User: The target is the DUF413 domain-containing protein from Gammaproteobacteria, and the binder is an antibody Fv, numbered sequentially along each chain.

Target sequence: MSETAFRQGKKRFFDTKKFPRGFAKSGDFTLAEEDILTRYGDTMLGLESGELQPENADEEHFLKVLANPELAENKLEKAWFVVGVIFNAIRLV

Starting design: VH: EVQLVESGGGLVQPDGSLRLSCAVSGYIITSNDNLNWIRQTPGKGLEWVASVYGPDYTNYNPSVKGRITISRDGSKNTFYLQMNSLRAEDTAVYYCAKSEIRYGFYWLDVWGQGTLVTVSS VL: DIQLTQSPSSLSASVGDRVTITCRASKSISEYGRNNFNWYQQKPGRAPKLLIYAVDELQSGVPSRFSGSGSGTHFTLTISSLQPEDFATYYCQQFSYGSWTFGQGTKVEIK

Backbone model:
Amino acid sequence: MSETAFRQGKKRFFDTKKFPRGFAKSGDFTLAEEDILTRYGDTMLGLESGELQPENADEEHFLKVLANPELAENKLEKAWFVVGVIFNAIRLV
Amino acid sequence: EVQLVESGGGLVQPDGSLRLSCAVSGYIITSNDNLNWIRQTPGKGLEWVASVYGPDYTNYNPSVKGRITISRDGSKNTFYLQMNSLRAEDTAVYYCAKSEIRYGFYWLDVWGQGTLVTVSS
Amino acid sequence: DIQLTQSPSSLSASVGDRVTITCRASKSISEYGRNNFNWYQQKPGRAPKLLIYAVDELQSGVPSRFSGSGSGTHFTLTISSLQPEDFATYYCQQFSYGSWTFGQGTKVEIK
């Protein structure tokens, strides 16, 4: 799974506030999306926050996609928006 | 603590030019920082002017496109707004504001106190 | 281009009242089911201050009496029990496709 120049995170990515049982157990993600988020999510978050600088063209393109989702070209970029969908969705209690 | 301080406002003639500065303190700006210029008038309220998103993506309100350029200088920890061909409708208080991002959501977290630009009629 | 229209443009209310401000978008602002929508408070002579981001997330340090809701074209800011320090103008705001849009503002006066 090294098809991208996008750096894997130094640790597996989790969001325990919004997904206390992890991405896989939430029922909101495909297996491919869960794998992408777990492996690359920490890097994507760091690039968003500015803690990481982009080091290659794939990472630079991700920054453009954040501001303009129509530019999304790959599953990594699209998986990040799936988190946003779930983050903002109205749910029945 | 992150702070933004605008400067460079003042009185200018129609068709004139000004360069506004947004000095950043509390962190070192990077190539992927997002920064925005917002202006405010009593009649129009808040209006977005220009943004920079990462190293090579800028965007402008159509009303100012072609006359206004946003830029950054990392060595001075400063963003700039170059304003040319100024018109009366450009009279406003100009704020710089830092955007924050989480999961592709954007908001304006830190604002400067503003600098007044007056274009004489 | 998306336009945001707030209602009301101004209001007066007493301390302790529940206040609701609405913001309507000229077209849906949902992108991939996401609503990039925020609320700001501005006091006279001051820059705007973020209250709520991502529709309903309360910014750190903002009192819990503030809340937000909505989706698509209809959004609300609610102050559950108005306090004297809540005298201000409130702005809604959206971000889509690299562009920011603000509502015209709602002035809240305390009787």
């Amino acid at each position: 799974m090294s098809e991208t120049a996008f750096r894997q995170g130094k640790k597996r990515f989790f969001d325990t506030k919004k997904f206390p049982r992890g991405f896989a157990k939430s029922g909101d993600f495909t297996l491919a999306e869960e794998d992408i988020l777990t492996r690359y999510g920490d890097t994507m978050l760091g690039l968003e926050s500015g803690e990481l600088q982009p080091e290659n063209a794939d990472e630079e393109h991700f920054l453009k996609v954040l501001a303009n989702p129509e530019l999304a070209e790959n599953k990594l970029e699209k998986a990040w928006f799936v988190v946003g969908v779930i983050f903002n969705a109205i749910r029945l209690v | 603590e992150v702070q933004l301080v605008e400067s460079g406002g003042g009185l200018v003639q129609p068709d004139g030019s000004l360069r506004l500065s947004c000095a950043v303190s509390g962190y070192i700006i990077t190539s992927n920082d997002n920064l925005n210029w917002i202006r405010q008038t009593p009649g129009k309220g808040l209006e977005w002017v220009a943004s920079v998103y990462g190293p090579d993506y800028t965007n402008y309100n159509p009303s100012v496109k072609g006359r206004i350029t946003i830029s950054r200088d990392g060595s001075k920890n400063t963003f700039y707004l170059q304003m040319n061909s100024l018109r009366a409708e450009d009279t406003a208080v100009y704020y710089c504001a830092k955007s924050e991002i989480r999961y592709g959501f954007y908001w304006l977290d830190v604002w400067g106190q503003g600098t007044l630009v007056t274009v004489s009629s | 281009d998306i336009q945001l229209t707030q209602s009301p443009s101004s209001l007066s209310a007493s301390v302790g009242d529940r206040v609701t401000i609405t913001c309507r978008a000229s077209k849906s602002i949902s992108e991939y089911g996401r609503n990039n929508f925020n609320w700001y408070q501005q006091k006279p002579g001051r820059a705007p201050k973020l209250l709520i981001y991502a529709v309903d997330e309360l910014q750190s340090g903002v009192p819990s009496r503030f809340s937000g809701s909505g989706s698509g074209t209809h959004f609300t800011l609610t102050i559950s029990s108005l306090q004297p320090e809540d005298f201000a103008t409130y702005y809604c705001q959206q971000f889509s496709y690299g562009s920011w849009t603000f509502g015209q503002g709602t002035k809240v006066e305390i009787k």

The structures and binding effects here all come from computation; none has been measured.

Heavy Gly104, in CDR-H3, makes a backbone hydrogen bond to target Glu48. Suppose someone swapped in glutamate in place of Gly104. Would that be an upgrade for binding?

Reply: No, a downgrade is predicted, so the starting design stays the best design so far. The model settles on no clear pose for Glu104, so no new contacts can be read. A likely reason is charge and bulk: an acidic side chain now sits where target Glu48, also acidic, lies close by.

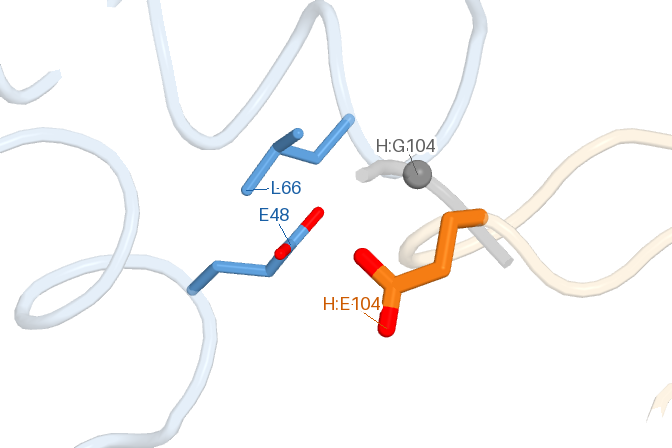
Heavy Gly104 (gray) and its replacement glutamate (orange), with target Glu48 and Leu66 in blue. Here and below, any dashes link polar atoms that lie close in one sampled model; the text follows the consensus of the predictions, so the two can differ.

User: Now four substitutions together: phenylalanine in place of heavy Tyr57, leucine in place of heavy Tyr103, and tyrosine in place of both light Glu31 and light Asn35. Tyr57 packs against target Lys64 and Ala67. Tyr103 sits among target Phe13, Trp80, Val83 and Phe87 and hydrogen-bonds to Asp15 and Glu48. Glu31 rests on target Pro69, and Asn35 makes a backbone hydrogen bond to target Asn88. Would this strengthen how the binder grips the target?

Reply: No, it is predicted to weaken the grip, and none of the four is kept. The variant has no reliable modelled pose. Leucine lacks tyrosine's aromatic ring and hydroxyl, which may matter in that aromatic pocket, but the four changes can't be separated.

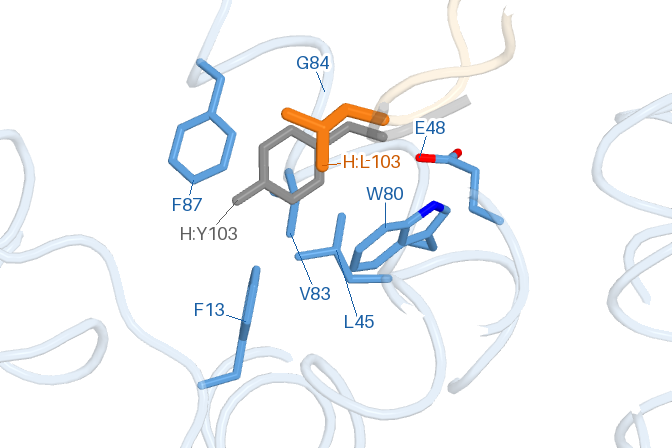
Leucine in place of heavy Tyr103, with target Phe13, Leu45, Glu48, Trp80, Val83, Gly84 and Phe87.

User: Heavy Ser31, in CDR-H1, only grazes target Gln53 and Pro54. Does glycine in place of Ser31 render the binder less effective at binding the target?

Reply: No, more effective, by prediction. This variant becomes the best design so far. Gly31 still only grazes Gln53. Next door, heavy Asn32 now reaches Gln53 with its backbone instead of its side chain. That is an exchange rather than a clear gain, so the contacts don't really explain the improvement.

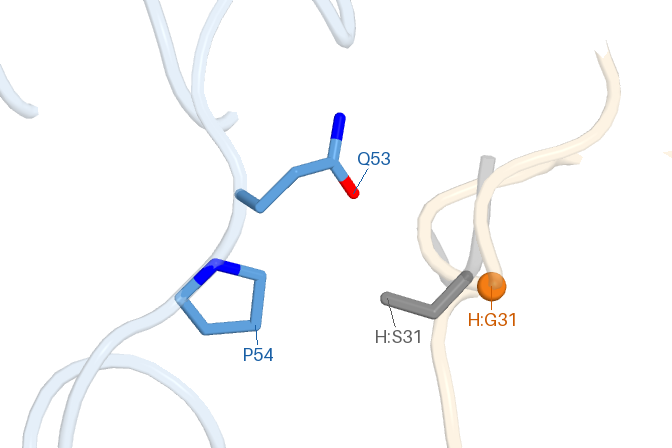
Glycine in place of heavy Ser31, near target Gln53 and Pro54.

User: Take valine in place of heavy Gly104, which still bonds through its backbone to target Glu48, plus phenylalanine in place of light Glu31, which packs on target Pro69. Would you expect this pair to destabilise the binder–target complex?

Reply: Yes, the complex is predicted to be destabilised, and by a large margin, so neither substitution is kept. Again the model offers no dependable pose. Valine is uncharged, so charge alone can't be the objection at 104. Any side chain may be too big there, though Phe31 could share the blame.

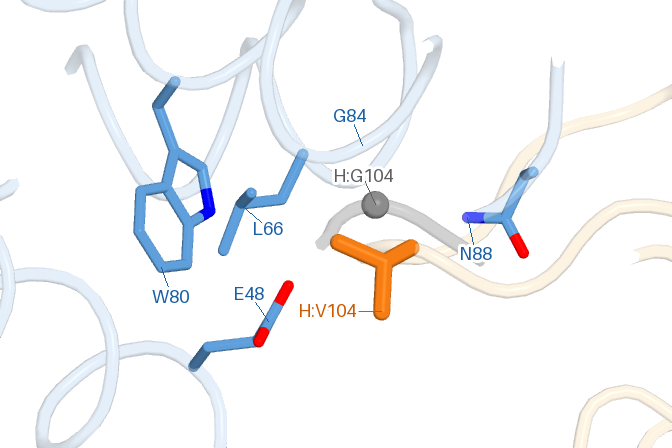
Valine in place of heavy Gly104, with target Glu48, Leu66, Trp80, Gly84 and Asn88.

User: Heavy Gly54, in CDR-H2, has no lasting contact with the target. Would one anticipate the variant with tryptophan in place of Gly54 to bind the target less well than the best design so far?

Reply: No, comparable binding is predicted, and the substitution is not carried forward. Trp54 does gain a broad surface, covering target Pro54, Glu60, Leu63 and Lys64. Meanwhile heavy Asn32 stops packing on Pro54 and heavy Tyr57 leaves Ala67. Those losses may offset what the large ring adds.

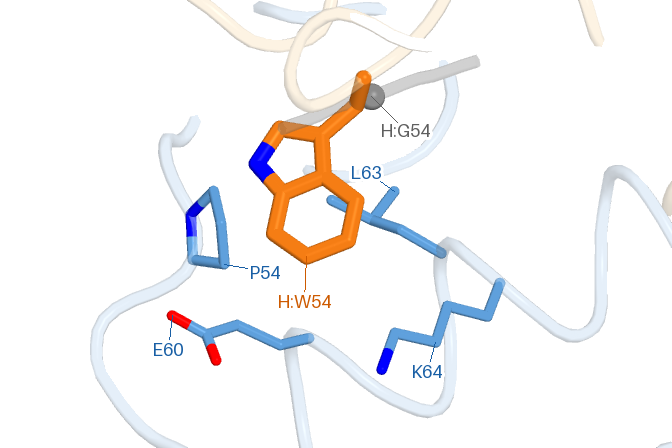
Tryptophan in place of heavy Gly54, with target Pro54, Glu60, Leu63 and Lys64.

User: Claim: the variant with phenylalanine in place of heavy Tyr103 and tyrosine in place of heavy Phe105 is a better binder than the best design so far. Tyr103 packs in the pocket around target Trp80 and hydrogen-bonds to Asp15 and Glu48; Phe105 packs on Gly84, Phe87 and Asn88. Agree or disagree?

Reply: Disagree; it's predicted to be about equal, and the best design so far is unchanged. Phe103 stays in the pocket and keeps its backbone bond to Glu48, but loses the one to Asp15. Tyr105 touches only Asn88. Salt bridges from heavy Arg102 to Asp15 and light Glu57 to Lys18 also vanish. Retained aromatic packing at 103 may help offset this.

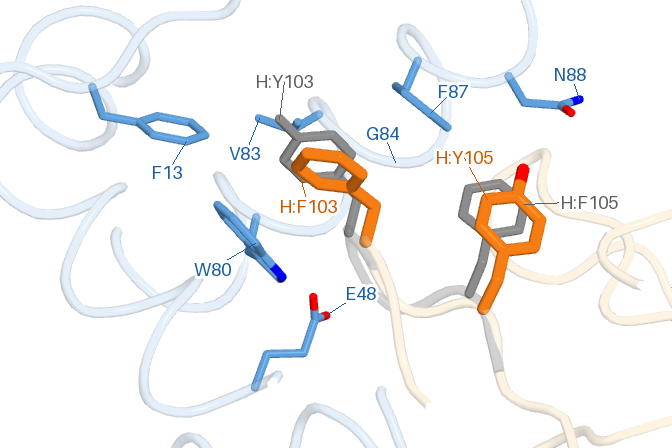
Phenylalanine in place of heavy Tyr103 and tyrosine in place of heavy Phe105, with target Phe13, Glu48, Trp80, Val83, Gly84, Phe87 and Asn88.

User: Light Tyr32, in CDR-L1, packs on target Pro69 and hydrogen-bonds to its backbone. Suppose someone swapped in lysine in place of Tyr32. Would that be an upgrade for binding?

Reply: Yes, a predicted upgrade, and Lys32 joins the best design so far. It gives up Pro69 and lies against target Phe81 instead, while heavy Tyr103 adds packing on Phe87. Lysine's long hydrocarbon stretch can suit an aromatic surface, which is a plausible though partial explanation.

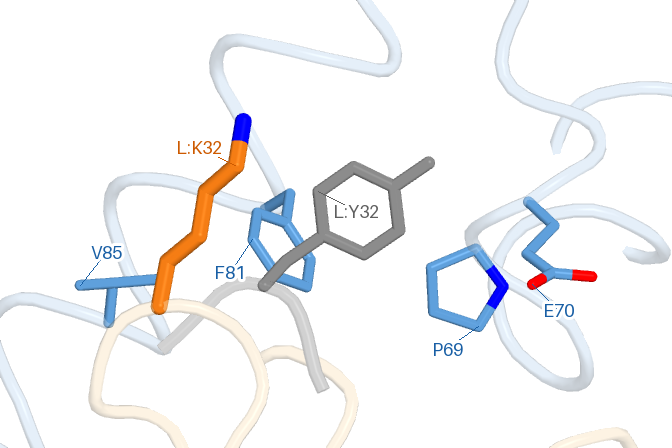
Lysine in place of light Tyr32, with target Pro69, Glu70, Phe81 and Val85.

User: Would asparagine in place of heavy Thr30, together with lysine in place of heavy Gly104, strengthen how the binder grips the target? Thr30 packs on and hydrogen-bonds to target Gln53; Gly104 holds Glu48 through its backbone.

Reply: No, the grip is expected to weaken greatly, and both are dropped. No trustworthy pose emerges. Lysine's charge is opposite to that of Glu48, yet the variant still fails in the model, which again points to size at 104. Asn30's share is unknown.

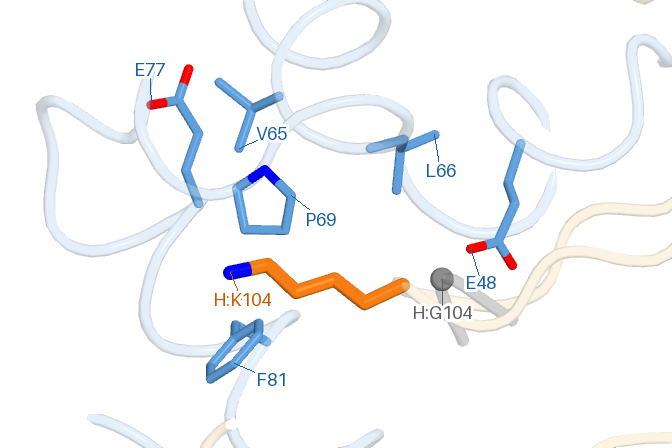
Lysine in place of heavy Gly104, laid onto the earlier design's pose, with target Glu48, Val65, Leu66, Pro69, Glu77 and Phe81.

User: Next, tryptophan in place of heavy Gly54, which touches nothing steadily, and phenylalanine in place of heavy Tyr106, which packs on target Leu66 and Ala67 and hydrogen-bonds to Ala67's backbone. Does this pair render the binder less effective at binding the target?

Reply: No, more effective, according to the model's prediction, and both are carried forward. Trp54 covers Pro54, Glu60 and Leu63. Phe106 keeps its packing but drops the hydrogen bond. Losing a hydroxyl may suit this greasy patch, but the pair was not separated on this background.

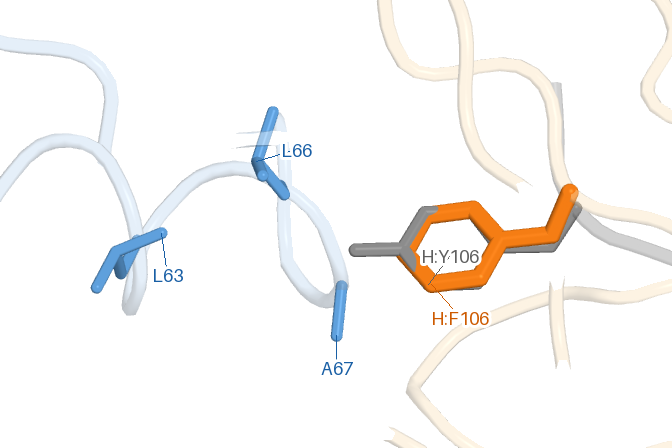
Phenylalanine in place of heavy Tyr106, with target Leu63, Leu66 and Ala67.

User: Consider glutamine in place of heavy Phe105, which packs on target Gly84, Phe87 and Asn88, and leucine in place of light Phe37, which has no steady target contact. Would you expect these to destabilise the binder–target complex?

Reply: Yes, the complex is predicted to be destabilised, severely, so neither is kept. Gln105 holds only Gly84, and heavy Asn32 loses its backbone bond to Gln53 and its packing on Leu63. Less packing is a possible cause, but the pair leaves open which substitution is responsible.

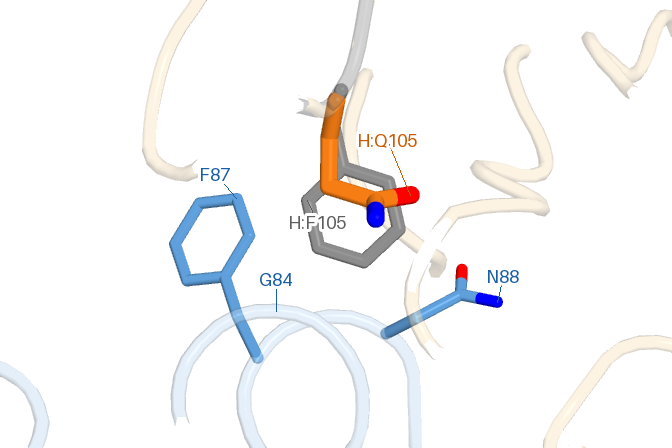
Glutamine in place of heavy Phe105, with target Gly84, Phe87 and Asn88.

User: Four at once: serine in place of heavy Gly31, glutamine in place of heavy Phe105, alanine in place of heavy Asp109, and alanine in place of light Gly33. Gly31 grazes target Gln53, Phe105 packs as before, Asp109 has no steady contact, and Gly33 skims Val85 and Asn88. Would one anticipate this variant to bind the target less well than the best design so far?

Reply: No; better binding is predicted, and all four are carried forward. Gln105 again keeps only Gly84, so it isn't ruinous in every setting. The binder shifts on the target: heavy Asn32's side chain bonds to Gln53, heavy Tyr53 packs on Ala67, and light Arg34 bonds to Leu66's backbone. These new contacts may help, but no single substitution earns the credit.

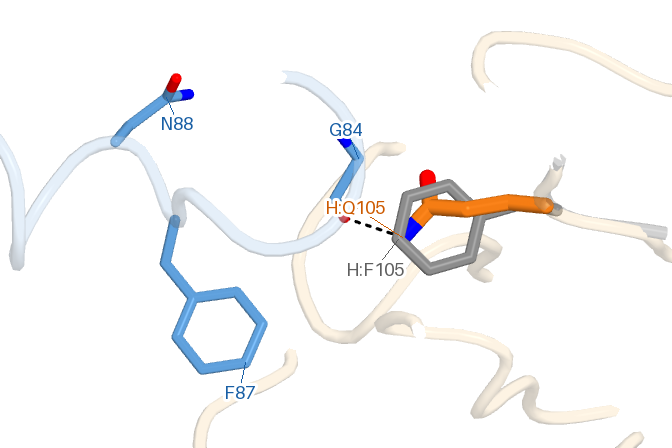
Glutamine in place of heavy Phe105 in the four-substitution variant, with target Gly84, Phe87 and Asn88.

User: Claim: the variant with leucine in place of heavy Phe106 and proline in place of light Ala54 is a better binder than the best design so far. Phe106 packs on target Leu66, and Ala54 just reaches Phe87. Agree or disagree?

Reply: Disagree; it is predicted to bind far worse, and both are rejected. Pro54 gains packing on Phe87, but Leu106 makes only slight contact with Leu66. The pose moves, and light Arg34 loses Leu66's backbone, Pro69 and Phe81. Leucine's smaller, non-aromatic side chain may fill the site poorly, though Pro54 can't be cleared.

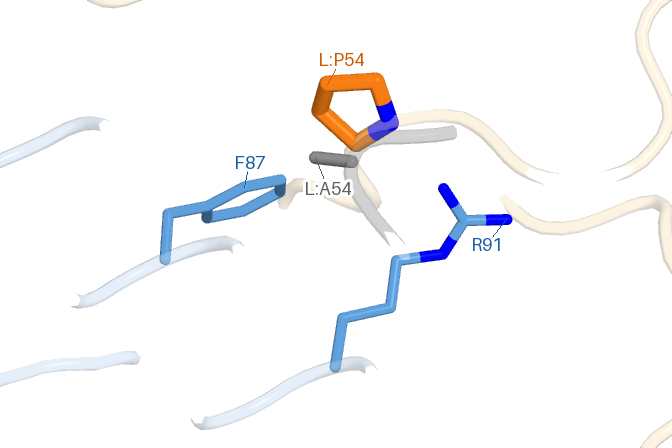
Proline in place of light Ala54, with target Phe87 and Arg91.

User: Suppose someone swapped in asparagine in place of heavy Tyr27, histidine in place of heavy Arg102, lysine in place of heavy Gly104 and leucine in place of heavy Phe106. Tyr27 hydrogen-bonds to the backbone of target Ser49, Arg102 packs on Leu45, Gly104 bonds to Glu48 and Phe106 packs on Leu66. Would that be an upgrade for binding?

Reply: No, a large downgrade is predicted, and nothing is carried forward. The modelled pose is too uncertain to read contacts from. Lys104 and Leu106 have each appeared in a poor variant before, so bulk at 104 and a lost ring at 106 are reasonable suspects, not proven ones.

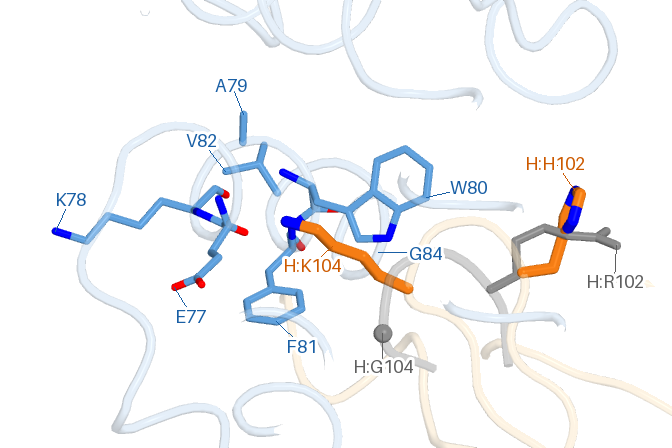
Lysine in place of heavy Gly104 and histidine in place of heavy Arg102, laid onto the earlier design's pose, with target Glu77, Lys78, Ala79, Trp80, Phe81, Val82 and Gly84.

User: Light Glu57, in CDR-L2, forms a salt bridge with target Lys17. Would tyrosine in place of Glu57 strengthen how the binder grips the target?

Reply: No, it is predicted to weaken the grip, and Glu57 stays. Tyr57 packs on target Lys18 and Phe87, while light Arg34 loses its bond to Leu66's backbone. The probable reason is charge: neutral tyrosine can't replace an acid's salt bridge to lysine.

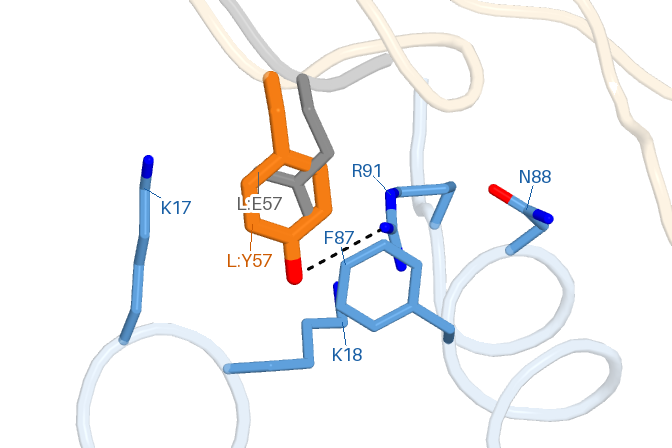
Tyrosine in place of light Glu57, with target Lys17, Lys18, Phe87, Asn88 and Arg91.

User: Does leucine in place of both heavy Glu100 and light Phe37 render the binder less effective at binding the target? Neither residue has a steady target contact.

Reply: No, more effective, the model predicts, and both are carried forward. The new leucines don't touch the target steadily either, and light Arg34 even stops packing on Pro69. The contacts therefore don't explain the gain. Leu37 also appeared in a much poorer pair, so its effect seems to depend on its surroundings.

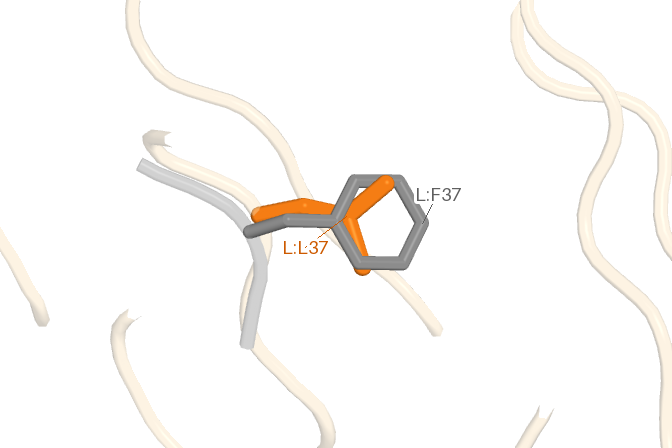
Leucine in place of light Phe37, with no target residue close enough to be drawn.

User: Heavy Trp54 now packs on target Pro54, Glu60, Leu63 and Lys64, while light Glu31 has no steady contact. Would you expect threonine in place of Trp54, with leucine in place of Glu31, to destabilise the binder–target complex?

Reply: Yes, the complex is predicted to be destabilised, by a wide margin, and both are turned down. Thr54 keeps only Leu63 and Lys64, and Leu31 just skims Val85. Heavy Asn32 also loses its bonds to the backbones of Leu47 and Leu52. A small side chain covering less surface is the likely problem, with Leu31's part unresolved.

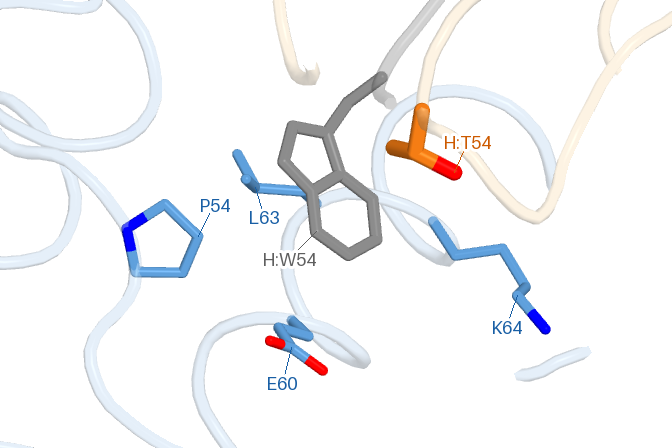
Threonine in place of heavy Trp54, with target Pro54, Glu60, Leu63 and Lys64.

User: Would one anticipate the variant with serine in place of light Asp56 and tryptophan in place of light Tyr97 to bind the target less well than the best design so far? Asp56 lightly touches target Phe87, and Tyr97 packs on Pro69.

Reply: Yes, it is predicted to bind far less well, and neither is kept. Ser56 packs on target Arg91, and Trp97 moves from Pro69 to Glu70. Light Glu57 gains a salt bridge with Lys18, but light Arg34 loses its own with Glu73. That lost charge pair may contribute; the two substitutions can't be told apart.

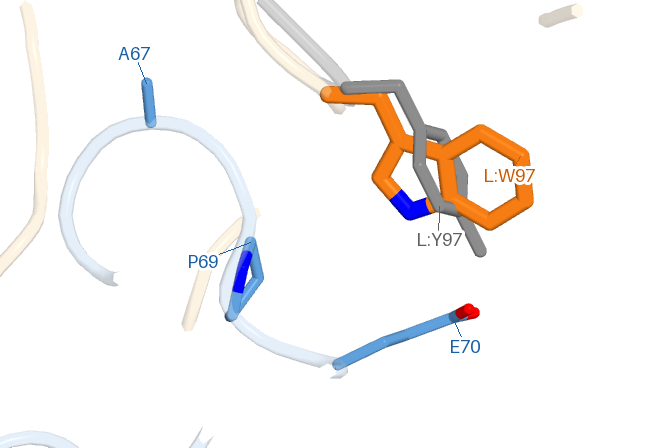
Tryptophan in place of light Tyr97, with target Ala67, Pro69 and Glu70.

User: Which design is the overall best, and how does it compare with the start?

Reply: It is the variant that brought in heavy Leu100 and light Leu37, predicted to bind far better than the start. It differs by heavy Trp54, Leu100, Gln105, Phe106 and Ala109, and light Lys32, Ala33 and Leu37. Heavy position 31 is serine again.

Final design: VH: EVQLVESGGGLVQPDGSLRLSCAVSGYIITSNDNLNWIRQTPGKGLEWVASVYWPDYTNYNPSVKGRITISRDGSKNTFYLQMNSLRAEDTAVYYCAKSLIRYGQFWLAVWGQGTLVTVSS VL: DIQLTQSPSSLSASVGDRVTITCRASKSISEKARNNLNWYQQKPGRAPKLLIYAVDELQSGVPSRFSGSGSGTHFTLTISSLQPEDFATYYCQQFSYGSWTFGQGTKVEIK

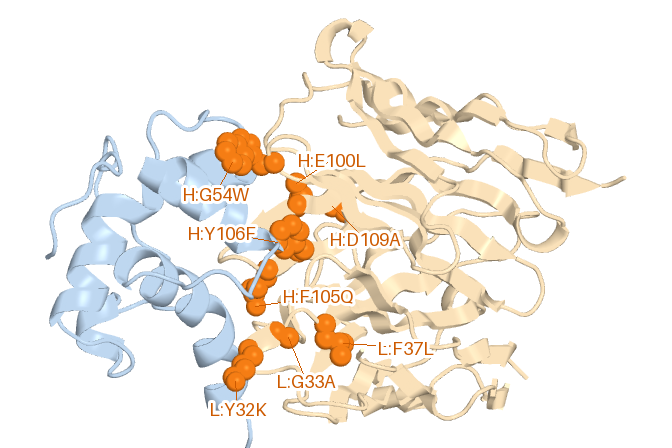
The whole final complex, target pale blue and binder pale orange, with the side chains that differ from the start as orange spheres.

User: So what does this target want from a binder?

Reply: The predictions favor a glycine at heavy 104, beside target Glu48: glutamate alone is predicted to do worse, and valine and lysine appear only in variants predicted to be much poorer. Heavy 103 wants an aromatic ring for the pocket around Trp80; tyrosine and phenylalanine both serve in the model, while leucine appears only in a group with a poorer prediction. Heavy 106 also favors an aromatic ring against Leu66, since both variants with leucine there are predicted to do far worse, though in company.

At heavy 54, a broad tryptophan suits the surface from Pro54 to Lys64. Its predicted benefit depends on context, as it is neutral when first tried alone. Heavy Asn32 supplies polar contacts to Gln53 and the nearby loop backbone, but was never itself varied.

On the light chain, the predictions favor keeping an acid at 57 for the target's lysines, and lysine over tyrosine at 32. Arg34, also untested, pairs with Glu73. Tyrosine at 97 looks safer than tryptophan, and glutamate at 31 safer than tyrosine, phenylalanine or leucine, but those alternatives were only tried alongside other changes.

Avoid bulk at heavy 104, lost rings at heavy 103 and 106, and lost charge at light 57. Heavy 105 gives no firm rule: glutamine appears both in a variant predicted to be much poorer and in one predicted to be better.